Tuning a helical minibinder against a bacterial CBS domain protein

The target was a bacterial CBS domain-containing protein, of which this sequence may represent a single domain. Its binding site combined helical surfaces with a long, largely hydrophobic loop.

Target sequence: MRTAKDIMTSPAITIGPDADITEAAKILLDRDINGLPVVDDSGRVVGIICQSDLVRMQKSLPIPSLFTLLDGFVPLSTTALLETEVKRIAASKVADAMTRKVEFISPDTGVDIIATLMVDKQFHTLPVVDQGRLVGVVGKRDILRTLLPR

The starting binder had 65 residues, arranged as two helices joined by a loop: SPAIAETRRLIEVAELLRELGYRRKRARPDGGSEEIQARYRAFFRDIDRLIAKLRRRLAALEAQQ

Backbone model:
């Protein structure tokens, strides 16, 4: 049985909560990833910042997401309203935009369970946490590599 | 100059949002519903106008140095 530790990306690419949101956006674009674990100075996962509509659509947690404009739900708006959003993003830190309720998996979590979580809960990135510390990440590409013959 | 640095930062953010919008649009297998396609068209129109406005502002500020 393959598990998270067998397929995860390690070490994980991370960002601190006090970083500028533009730094997070550049990492996500340059590495072509959908989510970036936010870790504090102790290495503990304190959030995730991602492109997912699921972060935006959590109505009980109205935590802003850097990428809400990009998922096809951007209202028709004037240039002035868009400039206001650009200014807000430019002034924001990762902690201001990150999702604080993060679903974690362990190094021993089986690949079949991980795949089910990603499909059923529509997660794009799952941090792998061991004894309270981030040890890796699993994305959809990691799962797809498990399913491919090569 | 603080005004120059701020304007450059706004251009950077706007250009990042434009690139992310382009990637999201391309990732949709069918292009989405007509409503979704119209929202992307409006977004690209508005973000391009904003970038142009910010670039003119930057040029004016730099000319004042």
């Amino acid at each position: 049985m393959r598990t998270a530790k067998d397929i995860m990306t390690s070490p994980a690419i991370t960002i601190g909560p006090d970083a500028d949101i533009t730094e997070a956006a550049k990492i996500l674009l340059d590495r072509d990833i959908n989510g970036l674990p936010v870790v504090d100075d102790s290495g503990r996962v304190v959030g995730i910042i991602c492109q997912s509509d699921l972060v935006r659509m959590q109505k009980s947690l109205p935590i802003p997401s850097l990428f809400t404009l990009l998922d096809g739900f951007v209202p028709l708006s004037t240039t002035a309203l868009l400039e206001t959003e650009v200014k807000r993003i430019a002034a924001s830190k990762v902690a201001d935009a990150m999702t604080r309720k993060v679903e974690f998996i362990s190094p021993d979590t089986g690949v079949d369970i991980i795949a089910t979580l990603m499909v059923d809960k529509q997660f794009h990135t799952l941090p792998v946490v061991d004894q309270g510390r981030l040890v890796g990440v699993v994305g959809k590409r990691d799962i797809l590599r498990t399913l491919l013959p090569r | 100059s603080p005004a120059i640095a701020e304007t450059r930062r706004l251009i950077e953010v706007a250009e990042l949002l434009r690139e992310l919008g382009y990637r999201r649009k391309r990732a949709r297998p069918d292009g989405g519903s007509e409503e979704i396609q119209a929202r992307y068209r409006a977004f690209f129109r508005d973000i391009d106008r904003l970038i142009a406005k910010l670039r003119r502002r930057l040029a004016a500020l730099e000319a004042q140095q």

All structures and outcomes here were computed, with no affinity measurements behind them.

In the starting model, the binder's first helix laid Leu10, Val13, Leu16 and Leu20 along a strip running from the target's Val86 and Ala90 past Thr22 to Leu29. The second helix met the target's Leu70, Val74 and Leu82, and formed salt bridges to its Glu83. Each mutant was made from, and compared with, the best design so far, which I call the reference.

1. With glutamate 12 changed to aspartate, arginine 49 to phenylalanine and leucine 50 to alanine, the binder was predicted to bind far worse, and no reliable pose emerged. Glu12 had formed a salt bridge with the target's Lys26, which the shorter aspartate might struggle to reach. Leu50 had rested against the target's Thr79, Leu82, Glu83 and Val86, a patch too broad for alanine to cover, whereas Arg49 had only grazed Thr79. Either shortening could have been costly, but the three effects could not be separated.

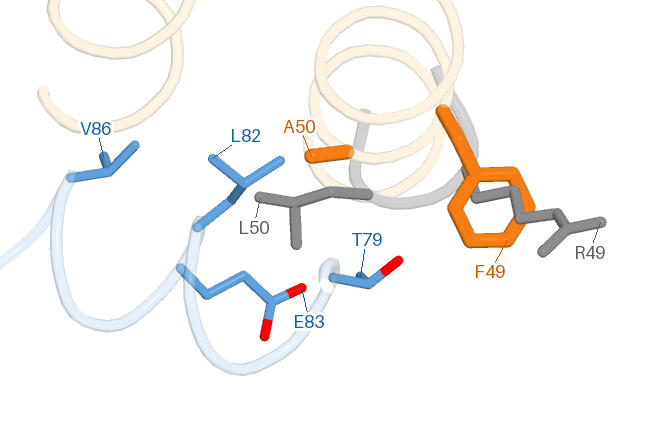
Leucine 50 to alanine and arginine 49 to phenylalanine near the target's Thr79, Leu82, Glu83 and Val86, with old side chains gray, new ones orange and target residues blue. Dashes in these pictures mark polar contacts in a single prediction; the description keeps to bonds found in a majority of the models.

2. The next mutant paired leucine 17 to isoleucine with isoleucine 36 to leucine. The computed verdict was neutral. Position 17, in the first helix, traded the target's Ile89 for Val86, one hydrophobic partner for another. Position 36, in the second helix, had no lasting contact with either side chain. The binder's Leu20 also left the target's Phe67, at no evident cost.

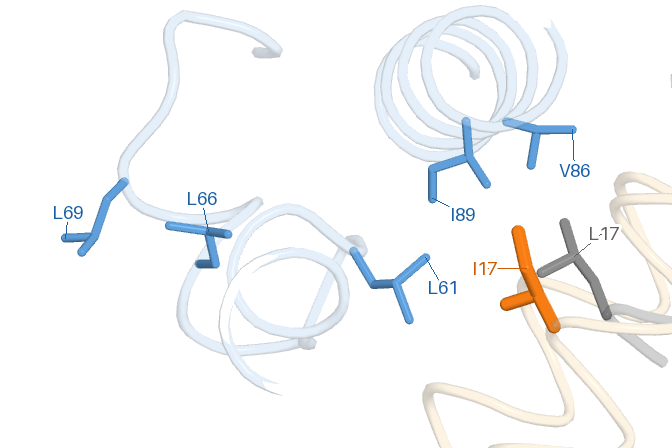
Leucine 17 to isoleucine, with the target's Leu61, Leu66, Leu69, Val86 and Ile89.

3. Changing isoleucine 36 to valine and alanine 42 to glycine left predicted binding about the same. Neither position held the target before or after. Elsewhere, the binder's Arg24 exchanged its salt bridge with the target's Asp71 for hydrogen bonds to the backbone of Leu69 and Leu70, while the binder's Glu19 and Leu20 each lost a packing partner. Those shifts may have roughly cancelled.

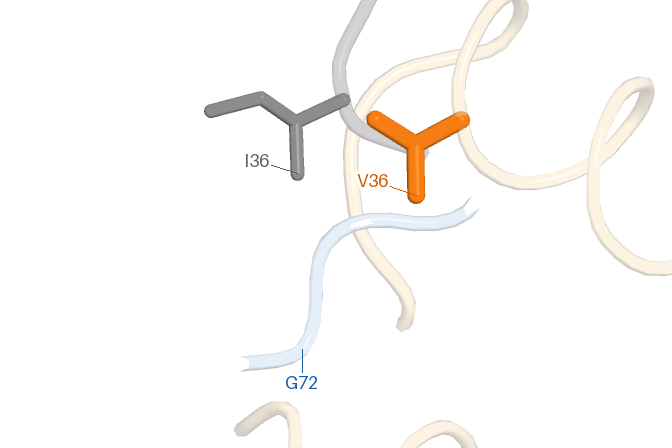
Isoleucine 36 to valine, with the target's Gly72.

4. With arginine 24 changed to tyrosine, the binder was expected to bind much as before. The arginine, late in the first helix, had lain against the target's Leu70 and paired with Asp71, whereas the tyrosine settled on Phe67. Aromatic packing apparently substituted for the charged interaction, suggesting that this salt bridge was dispensable.

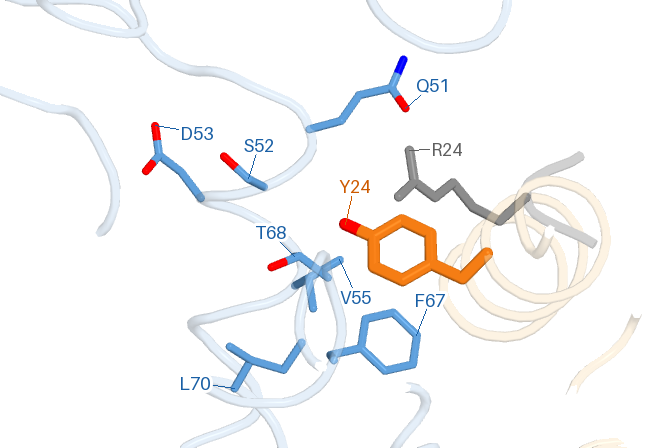
Arginine 24 to tyrosine among target residues including Val55, Phe67 and Leu70.

5. Leucine 20 to phenylalanine came together with arginine 23 to isoleucine. The prediction was a draw. Leu20 had touched the target's Leu29 and Phe67, and the larger ring spread across Ala25, Leu29 and Leu66. Ile23 still leaned on the target's Leu29 but could not supply the arginine's hydrogen bond to that residue's backbone. Broader hydrophobic contact may have offset the missing bond.

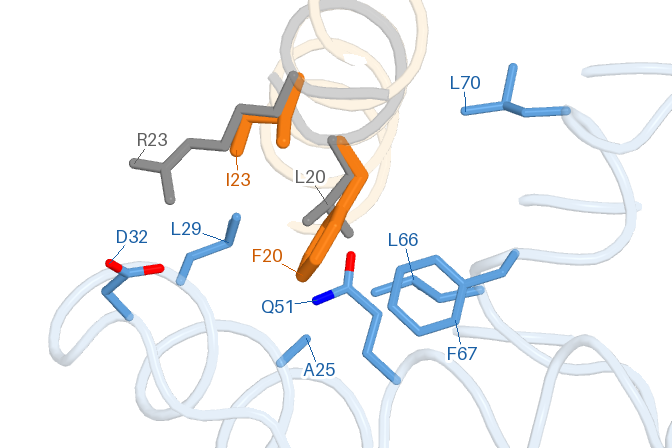
Leucine 20 to phenylalanine and arginine 23 to isoleucine, with target residues including Ala25, Leu29, Leu66 and Phe67.

6. Consider glutamate 19 to isoleucine with alanine 38 to aspartate. The pair made little difference to modelled binding. Glu19 had rested on the target's Leu29, which the isoleucine only brushed, so a more hydrophobic side chain did not produce closer packing. Position 38 remained without a steady partner.

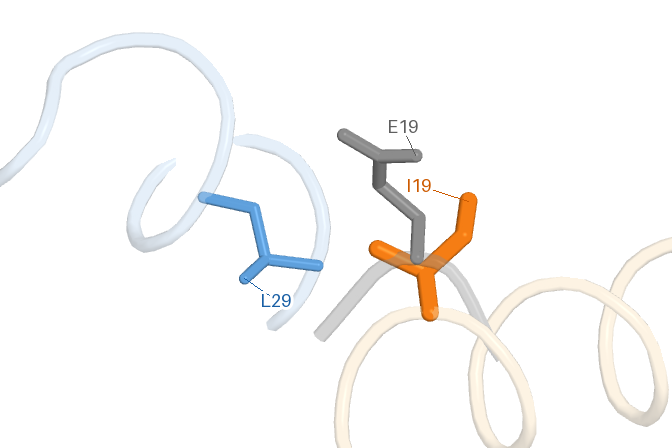
Glutamate 19 to isoleucine beside the target's Leu29.

7. With arginine 39 changed to tryptophan and arginine 49 to tyrosine, predicted binding stayed about level. Arg39, in the second helix, had touched the target's Val74. The tryptophan hydrogen-bonded to that residue's backbone and covered Leu69, Gly72 and Leu76, while Tyr49 made no persistent contact. The binder's Asp46 picked up the target's Thr79, but its Leu50 lost that partner and its Leu20 lost Phe67. A richer local interface brought no net benefit.

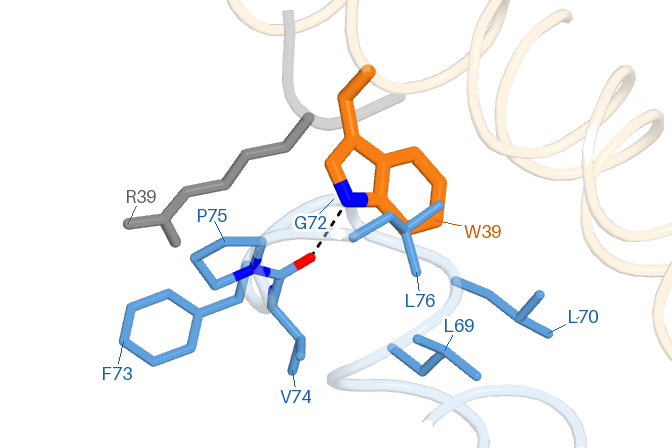
Arginine 39 to tryptophan beside target residues including Leu69, Gly72, Val74 and Leu76.

8. This mutant combined alanine 14 to glycine, isoleucine 36 to glutamate and tyrosine 40 to isoleucine. It came out about even in the calculation. Both side-chain choices at 14 left only a glancing contact with the target's Val86, position 36 stayed free, and position 40 gave up a faint touch on the target's Leu70 and Asp71. These residues probably had little to lose in this pose.

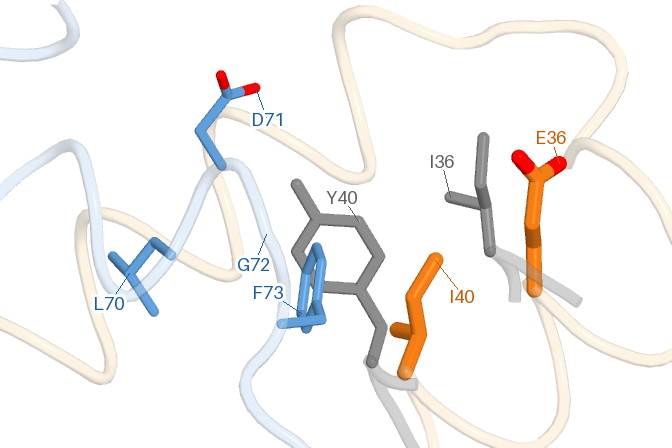
Tyrosine 40 to isoleucine and isoleucine 36 to glutamate near the target's Leu70, Asp71, Gly72 and Phe73.

9. Changing alanine 14 to tyrosine, on its own, severely hurt predicted binding, and the complex could no longer be modelled with confidence. The alanine had only skimmed the target's Val86, and glycine had been tolerated in the previous mutant. I inferred that position 14 faced the target's helix too closely to admit a ring. A sparse contact need not mean spare room.

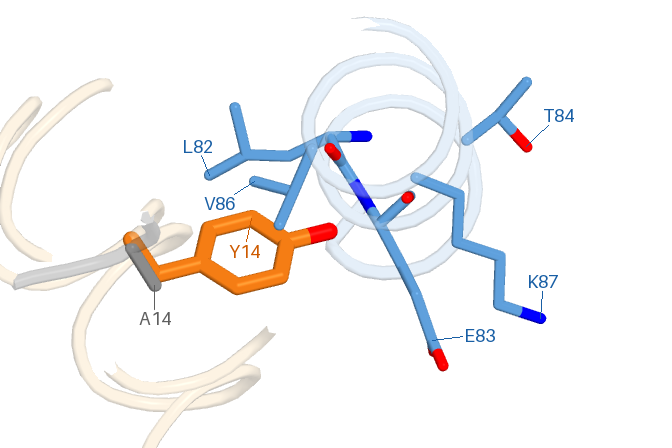
Alanine 14 to tyrosine, laid onto the reference pose near target residues including Glu83, Val86 and Lys87.

10. With arginine 24 and phenylalanine 43 both changed to tryptophan, the binder was predicted to bind better, and this mutant became the reference. The pose shifted, and both positions left the target's Leu70. Trp24 lay against the target's Val55, while Trp43, in the second helix, packed against Ser60 and Leu61 and hydrogen-bonded to Ser60. An indole suits such a mixed surface, offering both a broad nonpolar face and an NH donor. The binder's Leu17 gained the target's Gln58 and Val86, and its Leu20 moved from Phe67 to the target's Leu54, although its Arg9 stopped packing on Ala90. Neither tryptophan was tested alone, so the credit belonged to the pair.

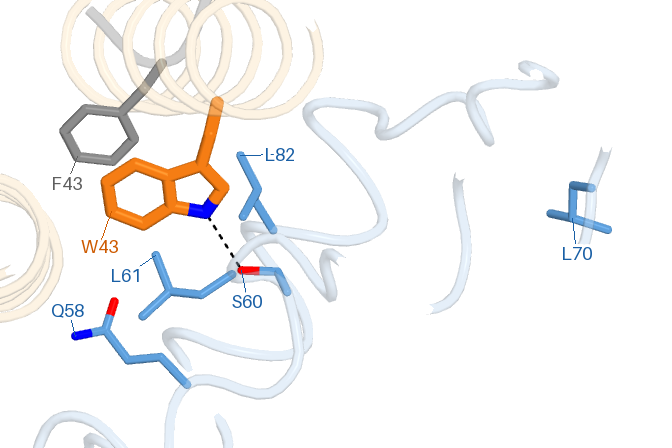
Phenylalanine 43 to tryptophan, with the target's Gln58, Ser60, Leu61, Leu70 and Leu82.

11. Arginine 23 to tyrosine was tried next. The computed result was a loss. In the new reference, Arg23 both rested on the target's Leu29 and formed a salt bridge with Asp32, and tyrosine kept only the packing. The pose moved again, separating the binder's Leu17, Trp24 and Arg39 from the target's Val86, Val55 and Pro62, respectively. The charge probably helped secure this arrangement. Isoleucine had been tolerated here in mutant 5, but that was in the earlier pose, which lacked the Asp32 bridge.

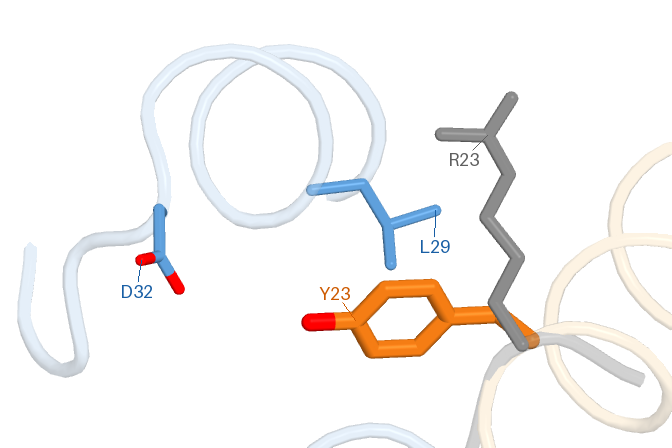
Arginine 23 to tyrosine near the target's Leu29 and Asp32, with the old binder laid onto the new pose.

12. Together, tryptophan 24 to glutamate, glycine 31 to methionine and aspartate 46 to leucine weakened predicted binding. Glu24 lost the target's Val55 and merely grazed Pro64 and Ser65. Position 31, in the binder's loop, had no steady contact either way. Leu46 traded the aspartate's hydrogen bond to the target's Ser77 for packing against Leu76, Thr78, Thr79 and Leu82, while contacts elsewhere with the target's Val86 and Pro62 dropped away. Replacing a large ring with a charge was a likely cost, though removing a flexible loop glycine could also have mattered.

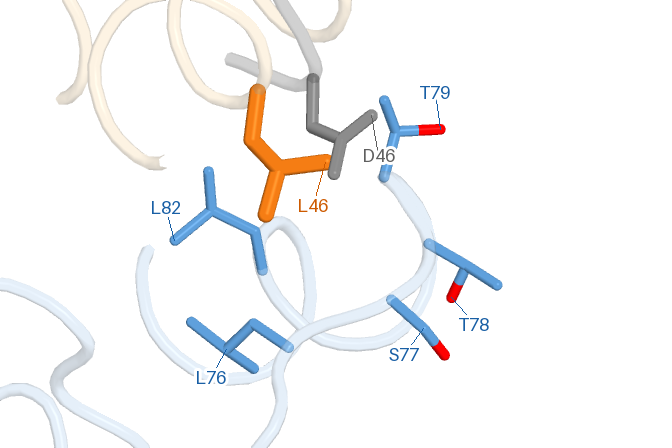
Aspartate 46 to leucine, with the target's Leu76, Ser77, Thr78, Thr79 and Leu82.

13. With glycine 21 changed to valine, aspartate 46 to leucine and isoleucine 47 to valine, the binder was expected to bind better, and all three changes entered the reference. Position 21 still only brushed the target's Gln58, and position 47 kept its contact with Leu82. Leu46 again exchanged the Ser77 hydrogen bond for the target's Leu76, Thr78, Thr79 and Leu82, whose methyl groups suit a nonpolar partner. That was the clearest structural gain, although it was not isolated, and the binder's Leu17, Tyr40 and Trp43 each shed a contact. It also suggested that the trouble in mutant 12 lay with the other changes.

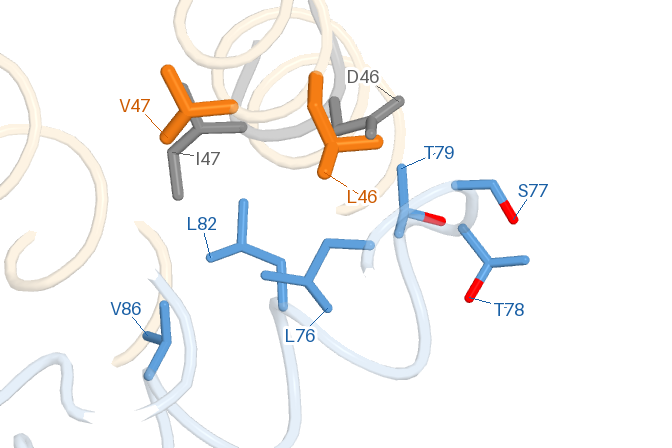
Aspartate 46 to leucine and isoleucine 47 to valine, with target residues including Leu76, Thr78, Thr79 and Leu82.

14. Arginine 49 to lysine was a single change. It was predicted to be neutral. Both side chains are long and positive, and both only skimmed the target's Thr79, from which the binder's neighbouring Leu50 withdrew. As with the tyrosine in mutant 7, position 49 behaved like a peripheral residue.

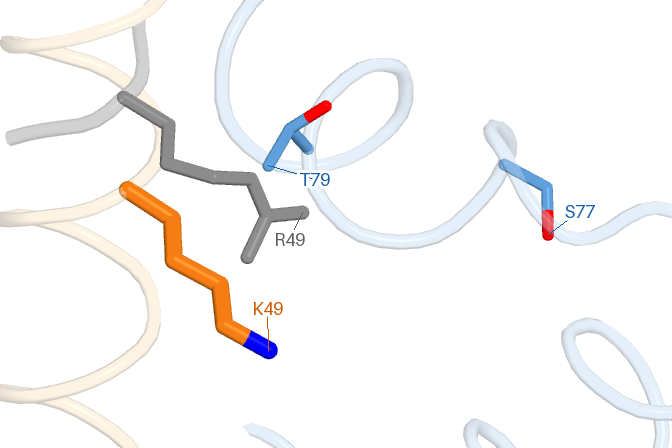
Arginine 49 to lysine near the target's Ser77 and Thr79.

15. Changing glutamate 12 to tyrosine and arginine 23 to isoleucine greatly reduced modelled binding. Tyr12 lost the salt bridge to the target's Lys26 and only brushed that residue and Thr22. Ile23 lost both the bridge to the target's Asp32 and the hydrogen bond to the Leu29 backbone, leaving faint contacts with Leu29 and Gln51. The binder's Leu16 also came off Lys26, though its Tyr40 gained the target's Ile63. The first helix had given up two charged anchors at once, which plausibly explained the size of the drop.

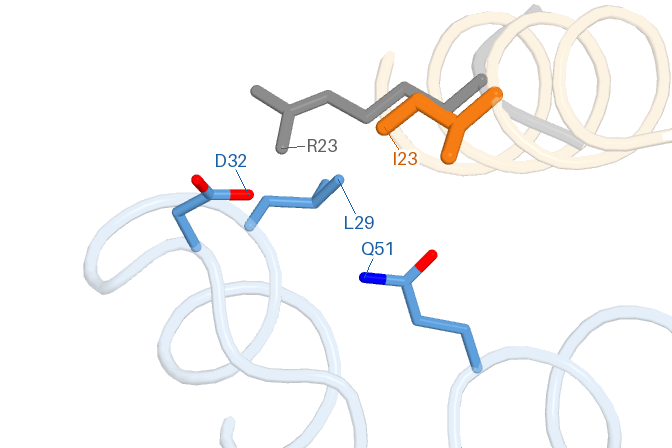
Arginine 23 to isoleucine, with the target's Leu29, Asp32 and Gln51.

16. With isoleucine 36 changed to valine, this time alone, predicted binding improved, and the mutant became the reference. Ile36 had lacked a steady partner, whereas Val36 sat against the target's Pro64, and the binder's Trp43 regained its packing on Ser60. The smaller side chain may have let the second helix nestle against the target's loop. The same change had been part of neutral mutant 3, before the pose shifted, so its value seemed to depend on the surrounding design.

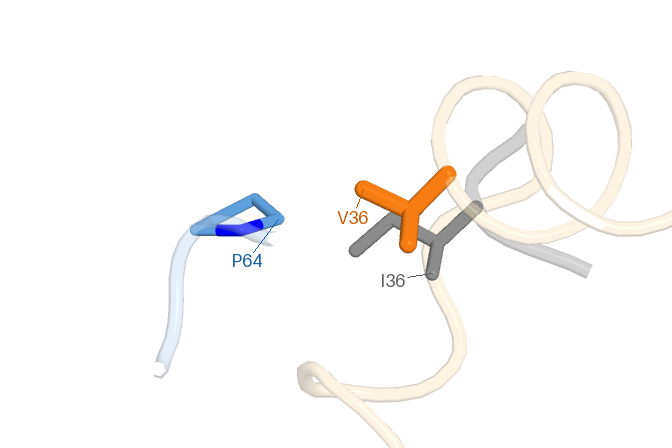
Isoleucine 36 to valine beside the target's Pro64.

17. Arginine 9 to isoleucine was combined with leucine 54 to valine. The prediction went against this mutant. Arg9, early in the first helix, had formed a salt bridge with the target's Asp20, packed against Ala90 and hydrogen-bonded to its backbone. Isoleucine kept only a light touch on Ala90. The binder's position 54 grazed the target's Glu83 with either residue; its Leu10 gained Glu83, and its Ala14 lost Val86. The missing polar interactions at position 9 were the likelier cause.

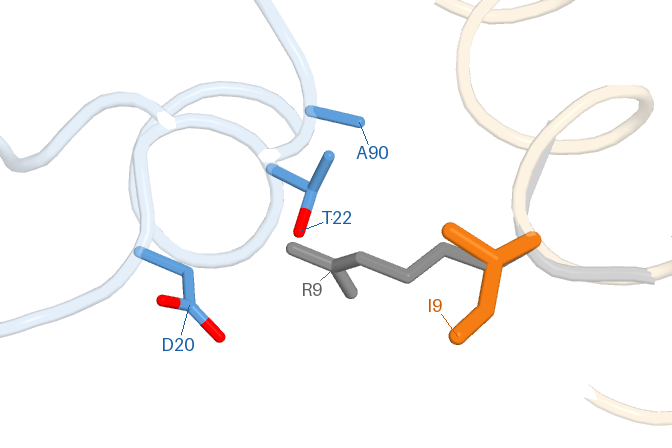
Arginine 9 to isoleucine, with the target's Asp20, Thr22 and Ala90.

18. Changing leucine 10 to methionine, valine 13 to lysine and leucine 46 to lysine was predicted to damage binding badly, and no trustworthy pose remained. Leu10 had lain against the target's Val86 and Lys87, Val13 amid Thr22, Val86, Ile89 and Ala90, and Leu46 against Ser77, Thr78, Thr79 and Leu82. Methionine is a fairly conservative replacement, but each lysine would have brought a charge into a closely packed patch with no acidic partner. I suspected the lysines, without being able to divide the blame.

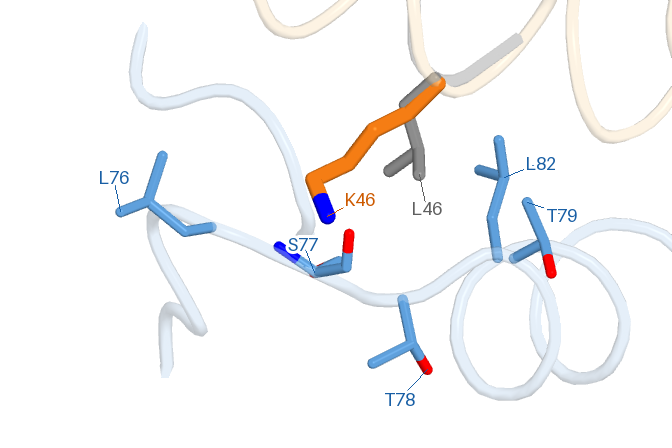
Leucine 46 to lysine, laid onto the reference pose with the target's Leu76, Ser77, Thr78, Thr79 and Leu82.

The best design overall was mutant 16: SPAIAETRRLIEVAELLRELVYRWKRARPDGGSEEVQARYRAWFRLVDRLIAKLRRRLAALEAQQ

It carried glycine 21 to valine, arginine 24 to tryptophan, isoleucine 36 to valine, phenylalanine 43 to tryptophan, aspartate 46 to leucine and isoleucine 47 to valine. It was predicted to bind far better than the start, with a confidently modelled interface. By then its Trp24 lay against the target's Ser52, Ile63 and Leu66, and its Asp30, Arg39 and Tyr40 also engaged the target's loop between Leu61 and Ser65.

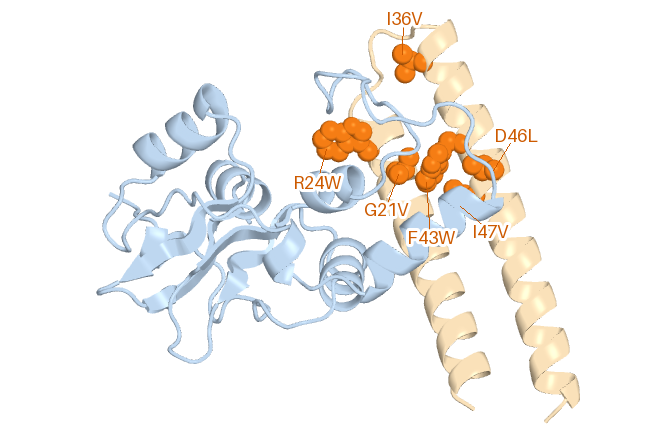
The whole final complex, with the target pale blue, the binder pale orange and side chains that differ from the start as orange spheres.

For this target, the predictions favored a hydrophobic face held by well-placed charges. On the binder's first helix, that meant aliphatic residues at 10, 13, 16 and 20, a small residue at 14, and Arg9, Glu12 and Arg23 opposite the target's Asp20, Lys26 and Asp32. They favored tryptophans at 24 and 43 as a pair, with a compact valine at 36 against the target's Pro64. Further along, nonpolar residues at 46, 47 and 50 covered the target's Leu82 region, while Lys53 and Arg57, never varied, paired with its Glu83. The predictions argued against bulk at 14 and against removing the charge at 23 in this pose. With less certainty, since those changes came in groups, they also disfavored lysine at 13 or 46, glutamate at 24, alanine at 50, and replacing Arg9 or Glu12.